Scientist: A tryptophan sits on one helix of our target, a bacterial DUF1631 family protein, and the binder lies across it. The target sequence is: REEEAHAVALELTRREELSHRVSTGIRALARAEHLPADIVEFAAGPWADVAARAQDDQPGEDDPGGYLAAVTELFWLARPELAARSPERLEPAAVHVLRILREGLDRIGHDPGMTAAVLDRVAELH

The starting design, an 83-residue minibinder, is: SEIDPRIMLVLLAAWLRKLIEMVDSSDEDGDEDEDEAVKKRAKALKKLAKEVLDEATKKSEKKKIKELLKAIDKIEEKMEEKQ

In silico complex, binder last:
């Protein structure tokens, strides 16, 4: 029982460390782009927690739920030059990203009001 | 900040897949500014992949990063041929 409590504490610490490493990776990716600061802070904050939770839940998969790949899609959608050039090609991608964001935020029990605000912000990027 | 090669490999692979999609789309449309955006992203991806390679300690991770770098080189070659 003491071993079980110790194991749980180690796993919680690992999840926090994993979320930090995910956040660091997302910020490294963001440095290569000119992105709105609120998009970067969402991706490197709450969304990093989503991705880390999924990796802990499904350790045999590289990108459970597609949550890490969604960062790349979000960053491409957030580029003003791409959004202005091909809105017809970007709209299906935006719908796909919004679905993944809603799923992931709901999975971790993110506040519904904050979830709606984030989804509205992403929809405005086009 | 400390780079985690396992996490970065997933992110880099996703970036590469999106870049390939953009290259295929650019070929169809022939937009010069879109081609330049693709070139810039390929260079940024390559720079980040090299940084991850420097941090990697596992042989399997190094191998996958080197394969990714080769794929980026092919994209850069294809974009140069369009000039």
């Amino acid at each position: 029982r003491e071993e079980e409590a110790h194991a749980v504490a180690l796993e919680l610490t690992r999840r926090e460390e994993l979320s930090h490493r995910v956040s660091t990776g997302i910020r490294a990716l963001a440095r290569a782009e000119h992105l709105p600061a609120d998009i970067v802070e969402f991706a490197a904050g709450p969304w990093a927690d989503v991705a880390a939770r999924a990796q802990d839940d499904q350790p045999g998969e590289d990108d459970p739920g597609g949550y890490l790949a969604a960062v790349t899609e979000l960053f491409w959608l957030a580029r003003p030059e791409l959004a202005a050039r091909s809105p017809e090609r970007l709209e299906p991608a935006a719908v796909h990203v919004l679905r993944i964001l809603r799923e992931g935020l709901d999975r971790i029990g993110h506040d519904p009001g904050m979830t709606a605000a984030v989804l509205d912000r992403v929809a405005e990027l086009h | 900040s400390e780079i985690d090669p396992r996490i970065m490999l997933v992110l880099l692979a996703a970036w590469l897949r999106k870049l390939i999609e953009m290259v295929d789309s650019s070929d169809e449309d022939g937009d010069e500014d879109e081609d330049e955006a693709v070139k810039k992203r390929a260079k940024a991806l390559k720079k980040l992949a090299k940084e991850v390679l420097d941090e990697a300690t596992k042989k399997s991770e190094k191998k996958k990063i080197k394969e990714l770098l080769k794929a980026i080189d092919k994209i850069e070659e294809k974009m140069e041929e369009k000039q």

How does it sit?

Colleague: Every structure here is modelled, so each effect on binding is a prediction, not a measurement. The binder's first helix runs from the target's V22 and G25 past L68 and T72 to that tryptophan, W76. Its second helix meets the target's A28, L29 and R79.

Scientist: In the first round, does D4Q+R6Q+V10R+K18E retain, exceed or fall short of the starting design's binding?

Colleague: It is predicted to fall far short. The starting binder has salt bridges from D4 to the target's R21 and from K18 to its E73, while R6 hydrogen-bonds to its Q55 and V10 rests against its D62, D63 and L68. The variant has no reliable placement, so no one change can be blamed.

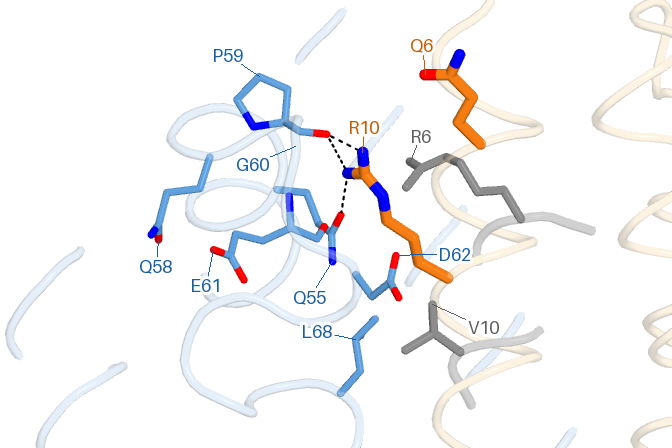
V10R and R6Q near the target's Q55, D62 and L68, with old side chains gray, new ones orange and target residues blue. Throughout, dashed lines are the polar contacts of just the one model drawn; the discussion ignores those that don't recur across predictions.

Scientist: Should E2Q bind worse than the starting design?

Colleague: No, it should bind about the same. Glutamate and glutamine in this binder loop both only graze the target's T24, so the charge seems dispensable.

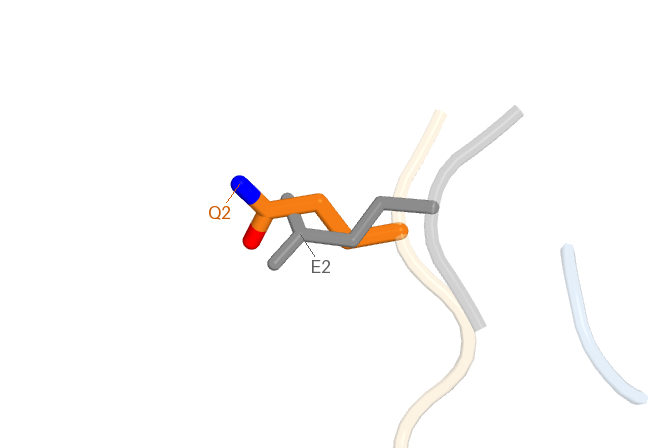
E2Q, with no target residue near enough to draw.

Scientist: Which way does affinity move with S1L?

Colleague: Downward, in the prediction. The binder's serine brushes the target's T24, whereas leucine finds no lasting partner. Binder R41 gains a contact with the target's L82, but these small differences don't explain the drop.

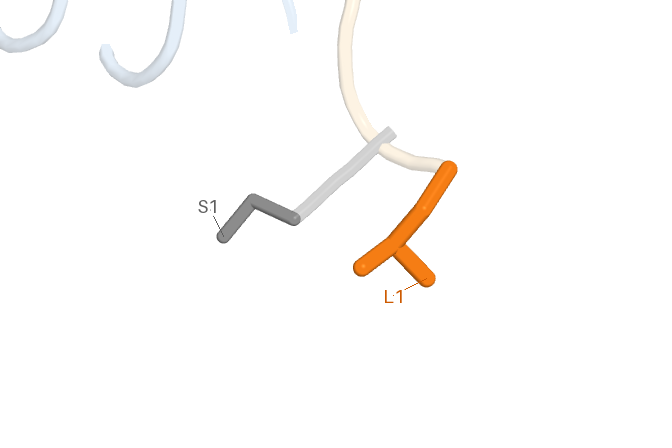
S1L, with the old binder laid onto the new pose and no target residue in drawing range.

Scientist: Is K18Q a help, a hindrance or neither?

Colleague: Neither, by the prediction. In the binder's first helix, glutamine gives up lysine's salt bridge to the target's E73, but still lies against W76 and hydrogen-bonds to the backbone of T72. The exchange appears to be an even one.

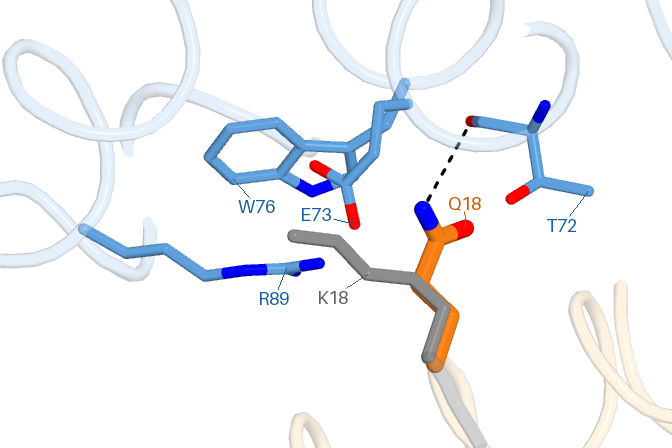
K18Q beside the target's T72, E73 and W76.

Scientist: Is it true that M22A+S25N+A37L+R41Y would leave binding unaffected?

Colleague: Yes, predicted binding is essentially unchanged. In the binder's first helix, A22 still touches the target's W76, and N25 leans on its R89 where serine made a hydrogen bond. In the second, L37 reaches the target's E81 and L82. Binder Y41 loses arginine's salt bridge to the target's E33, but replaces a like-charge encounter with R79 by hydrogen bonds to R79 and E81. Gains and losses may cancel, and the starting design stays.

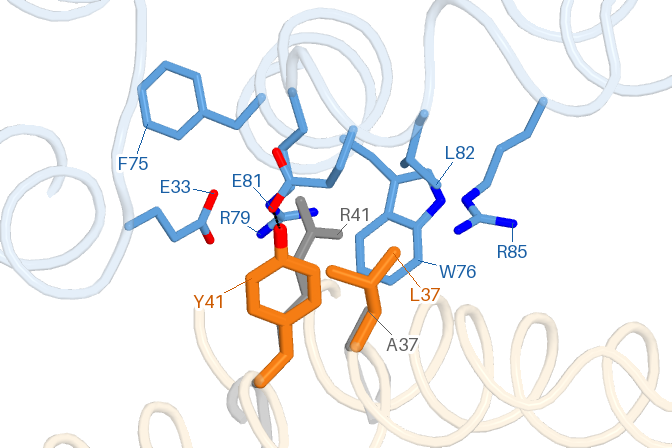
R41Y and A37L among the target's E33, W76, R79, E81 and L82.

Scientist: How does M8S+V10H+W15M+D29Y compare with the best design so far?

Colleague: Its predicted binding falls far short. Binder S8 hardly reaches the target's G25, which methionine covered. Binder H10 hydrogen-bonds to the target's D63 but leaves D62, M15 keeps tryptophan's partners L29 and T72 and adds W76, and the loop's Y29 just skims R85. Smaller side chains at 8 and 15 may weaken the hydrophobic face, though neither is tested alone.

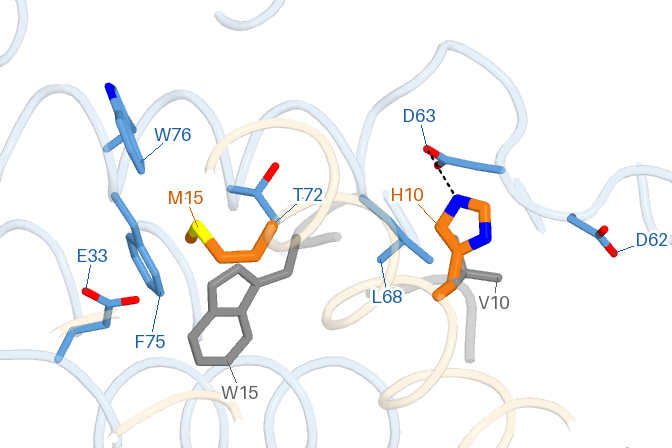
W15M and V10H with the target's D63, L68, T72 and W76.

Scientist: Should R6E+I7E+W15L+L48K bind worse?

Colleague: Yes, it is expected to bind far worse, and no dependable pose emerges. Originally, binder R6 bonds to the target's Q55, I7 sits on its V22, W15 on its L29 and T72, and L48 on its A28 and L29. Putting charges at 7 and 48, against nonpolar partners, is plausibly costly, but the other changes could contribute too.

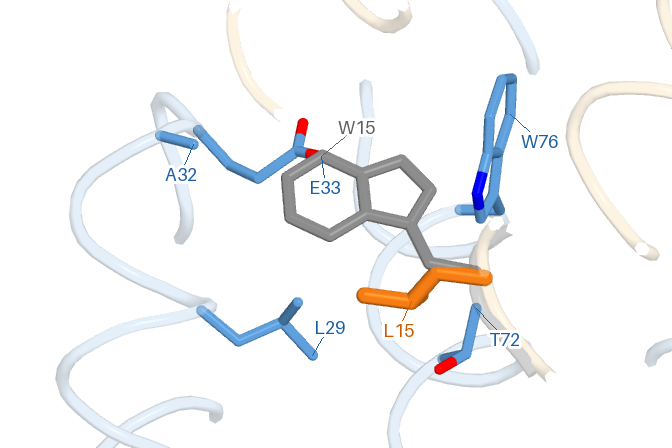
W15L, with the variant laid onto the earlier design's pose, near the target's L29, T72 and W76.

Scientist: Where does I3L+V10P+K18N+E34F take the affinity?

Colleague: Upward, as modelled. Binder F34, in the second helix, settles against the target's L82 and R85, where glutamate barely reached R85. An aromatic ring suits both a leucine and the flat end of an arginine. Binder P10 keeps valine's contacts, N18 keeps the target's W76 but loses E73, and L3 grazes its A28. Binder I7, E21 and A37 also pick up the target's Q55, R89 and L82, respectively. The credit can't be divided, and all four changes carry forward in the best design so far.

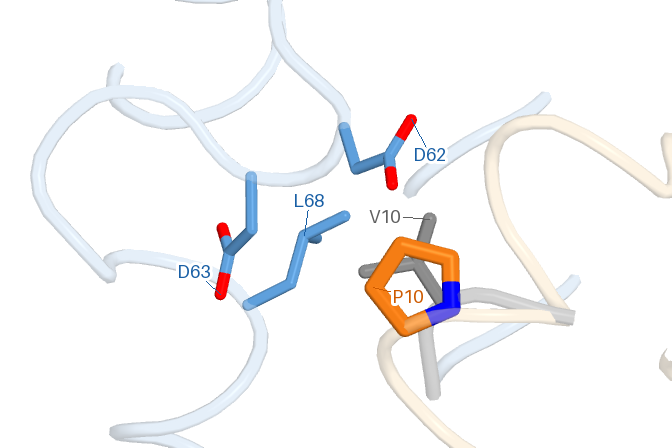
V10P against the target's D62, D63 and L68.

Scientist: On that new background, what is your verdict on S1E?

Colleague: Neither help nor hindrance is predicted. The binder's first residue goes from having no stable partner to forming a salt bridge with the target's R31. An exposed pair at a flexible chain end probably adds little, and the change is not kept.

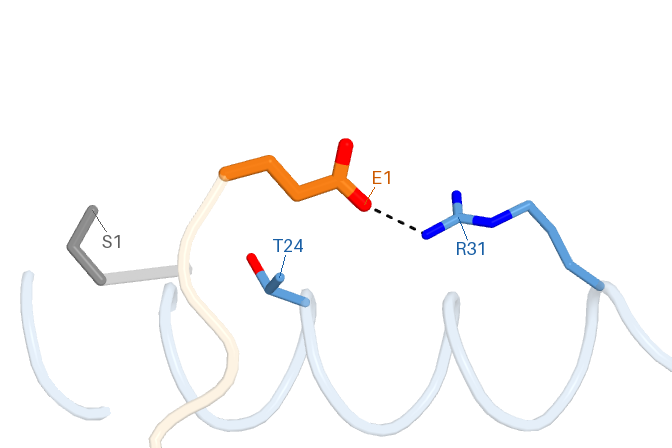
S1E near the target's T24 and R31, with the old binder laid onto the new pose.

Scientist: Would A14M leave binding unaffected?

Colleague: No, predicted binding drops. Alanine in the binder's first helix fits against the target's A69 and T72. Methionine adds E73, and binder L11 gains a backbone hydrogen bond to the target's T72. However, binder I7, P10 and L11 lose the target's Q55, D62 and G25, respectively, which suggests that the extra bulk nudges the helix out of place.

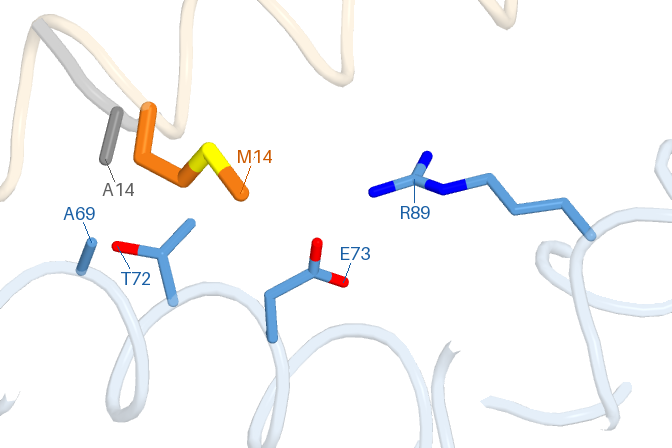
A14M beside the target's A69, T72 and E73.

Scientist: Does E2K+L11F+D31E+A37G match, exceed or fall short of the best design so far?

Colleague: It falls short in predicted binding. Binder F11 adds the target's L29 and V71 to leucine's G25, I26 and L68, but nearby binder I7 and P10 lose the target's Q55 and D62. Binder G37 lets go of the target's L82, while K2 still grazes its T24 and E31 keeps the salt bridge to its R85. Crowding at 11 or a helix-weakening glycine at 37 could each be responsible.

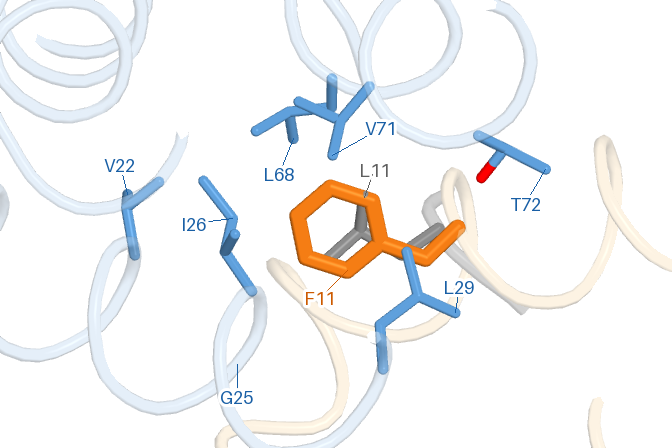
L11F among the target's G25, I26, L29, L68 and V71.

Scientist: Should we expect weaker binding from P10K+D31F+A44I+K64A?

Colleague: Yes, much weaker in the prediction, and the binder shifts. Its K10 leaves proline's spot on the target's D62, D63 and L68 to hydrogen-bond with Q55. Binder F31 trades the salt bridge to the target's R85 for packing on R85 and S86, I44 reaches its L29 and A32, and A64 loses a faint touch on its D62. Binder L11 and A14 slip off the target's I26 and T72. That displacement may outweigh the new packing, though its cause isn't isolated.

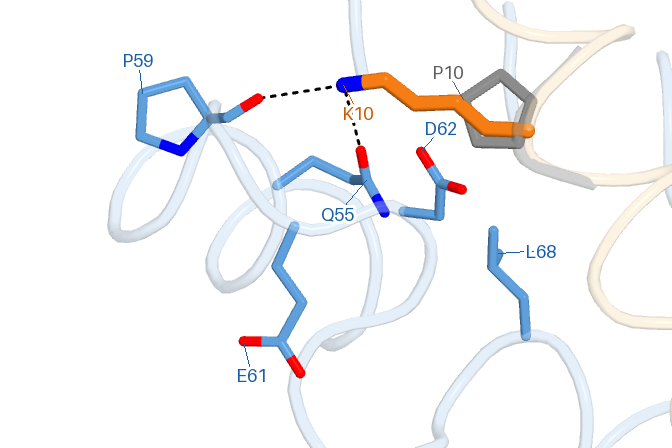
P10K near the target's Q55, D62 and L68, with the old binder laid onto the new pose.

Scientist: Which way does affinity go with P10L?

Colleague: Nowhere; it is predicted to stay put. The binder's leucine still covers the target's D62 and L68, though not D63. Proline therefore seems unnecessary, and another nonpolar side chain can serve. Proline stays in the design.

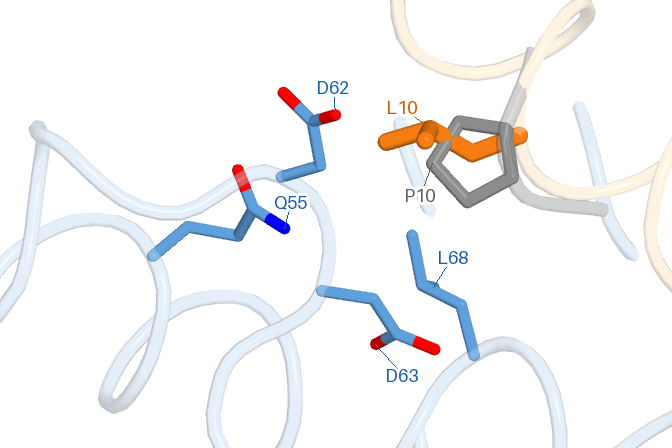
P10L with the target's D62, D63 and L68.

Scientist: Does D4Y help, hinder or do neither?

Colleague: It is a large predicted hindrance. Tyrosine in the binder's opening loop still lies against the target's R21, but cannot form aspartate's salt bridge. The first helix also rearranges, with binder P10 losing the target's L68 and L11 losing its G25 and I26. Since this is a single change, the charge pair looks like an anchor for the helix, although tyrosine's bulk may matter too.

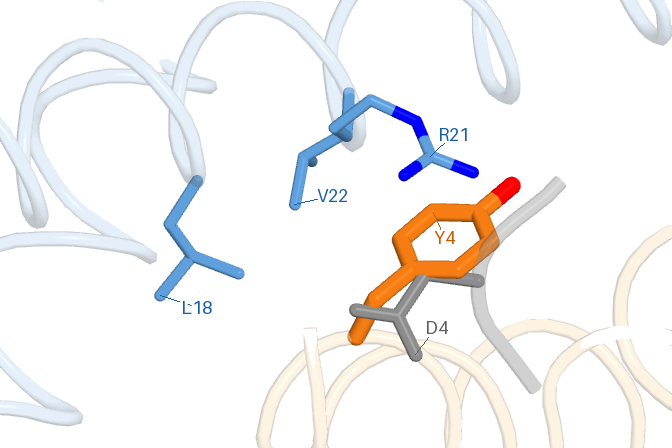
D4Y beside the target's L18, R21 and V22.

Scientist: Is binding unaffected by R6H+S26E+F34S+L48W?

Colleague: No, it is expected to drop. Binder H6 keeps the hydrogen bond to the target's Q55 but loses arginine's hold on P59. Binder S34 hydrogen-bonds to the target's R85 but abandons L82, W48 bonds to the backbone of its A28 but leaves L29, and E26 remains marginal. The salt bridge to the target's R85 passes from binder D31 to D35. Lost nonpolar packing is a plausible cause, with no single change singled out.

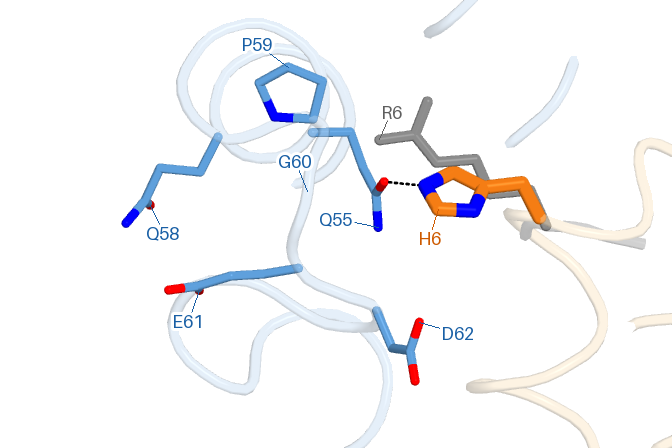
R6H near the target's Q55 and P59.

Scientist: Does A37I retain, exceed or fall short of the binding of the best design so far?

Colleague: It is predicted to exceed it, and the change is kept. In the binder's second helix, isoleucine meets the target's L82 just as alanine does, and its larger branched side chain probably covers that leucine more fully. The gain comes even though binder N18 no longer packs against the target's W76, nor E21 against its R89.

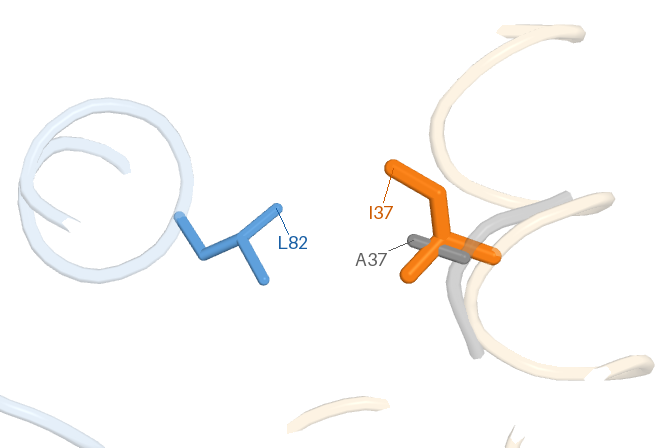
A37I against the target's L82.

Scientist: Which design comes out best overall?

Colleague: The one carrying I3L+V10P+K18N+E34F+A37I, which is predicted to bind far better than the start and has a confidently modelled interface. Its sequence is: SELDPRIMLPLLAAWLRNLIEMVDSSDEDGDEDFDEIVKKRAKALKKLAKEVLDEATKKSEKKKIKELLKAIDKIEEKMEEKQ

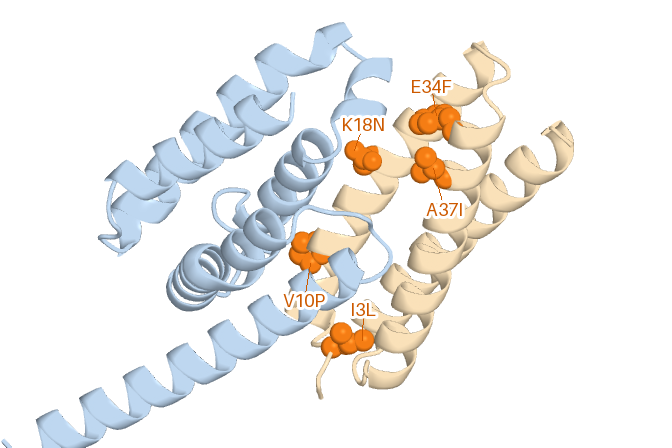
The whole final complex, with the target pale blue, the binder pale orange and side chains that differ from the start as orange spheres.

Scientist: So what does this target want from a binder?

Colleague: The predictions favor an acidic residue at binder position 4, facing the target's R21, followed by a closely fitting nonpolar helix face. That means a small residue at 14, against the target's A69 and T72, and proline or leucine at 10, by its L68. Binder I7, M8, L11, W15 and L48 cover the stretch around the target's V22, G25, I26 and L29, though none is tested alone.

They also favor hydrophobic cover for the target's L82, from isoleucine at binder position 37 and, less certainly, phenylalanine at 34. Acidic binder residues pair with the target's R85 and R89, while positions 2 and 18 tolerate glutamine.

The changes to avoid are tyrosine at 4, extra bulk at 14 and, for unclear reasons, leucine at 1. Arginine, lysine or histidine at 10 and charges at 7 or 48 also look risky for predicted binding, although each appears only alongside other changes.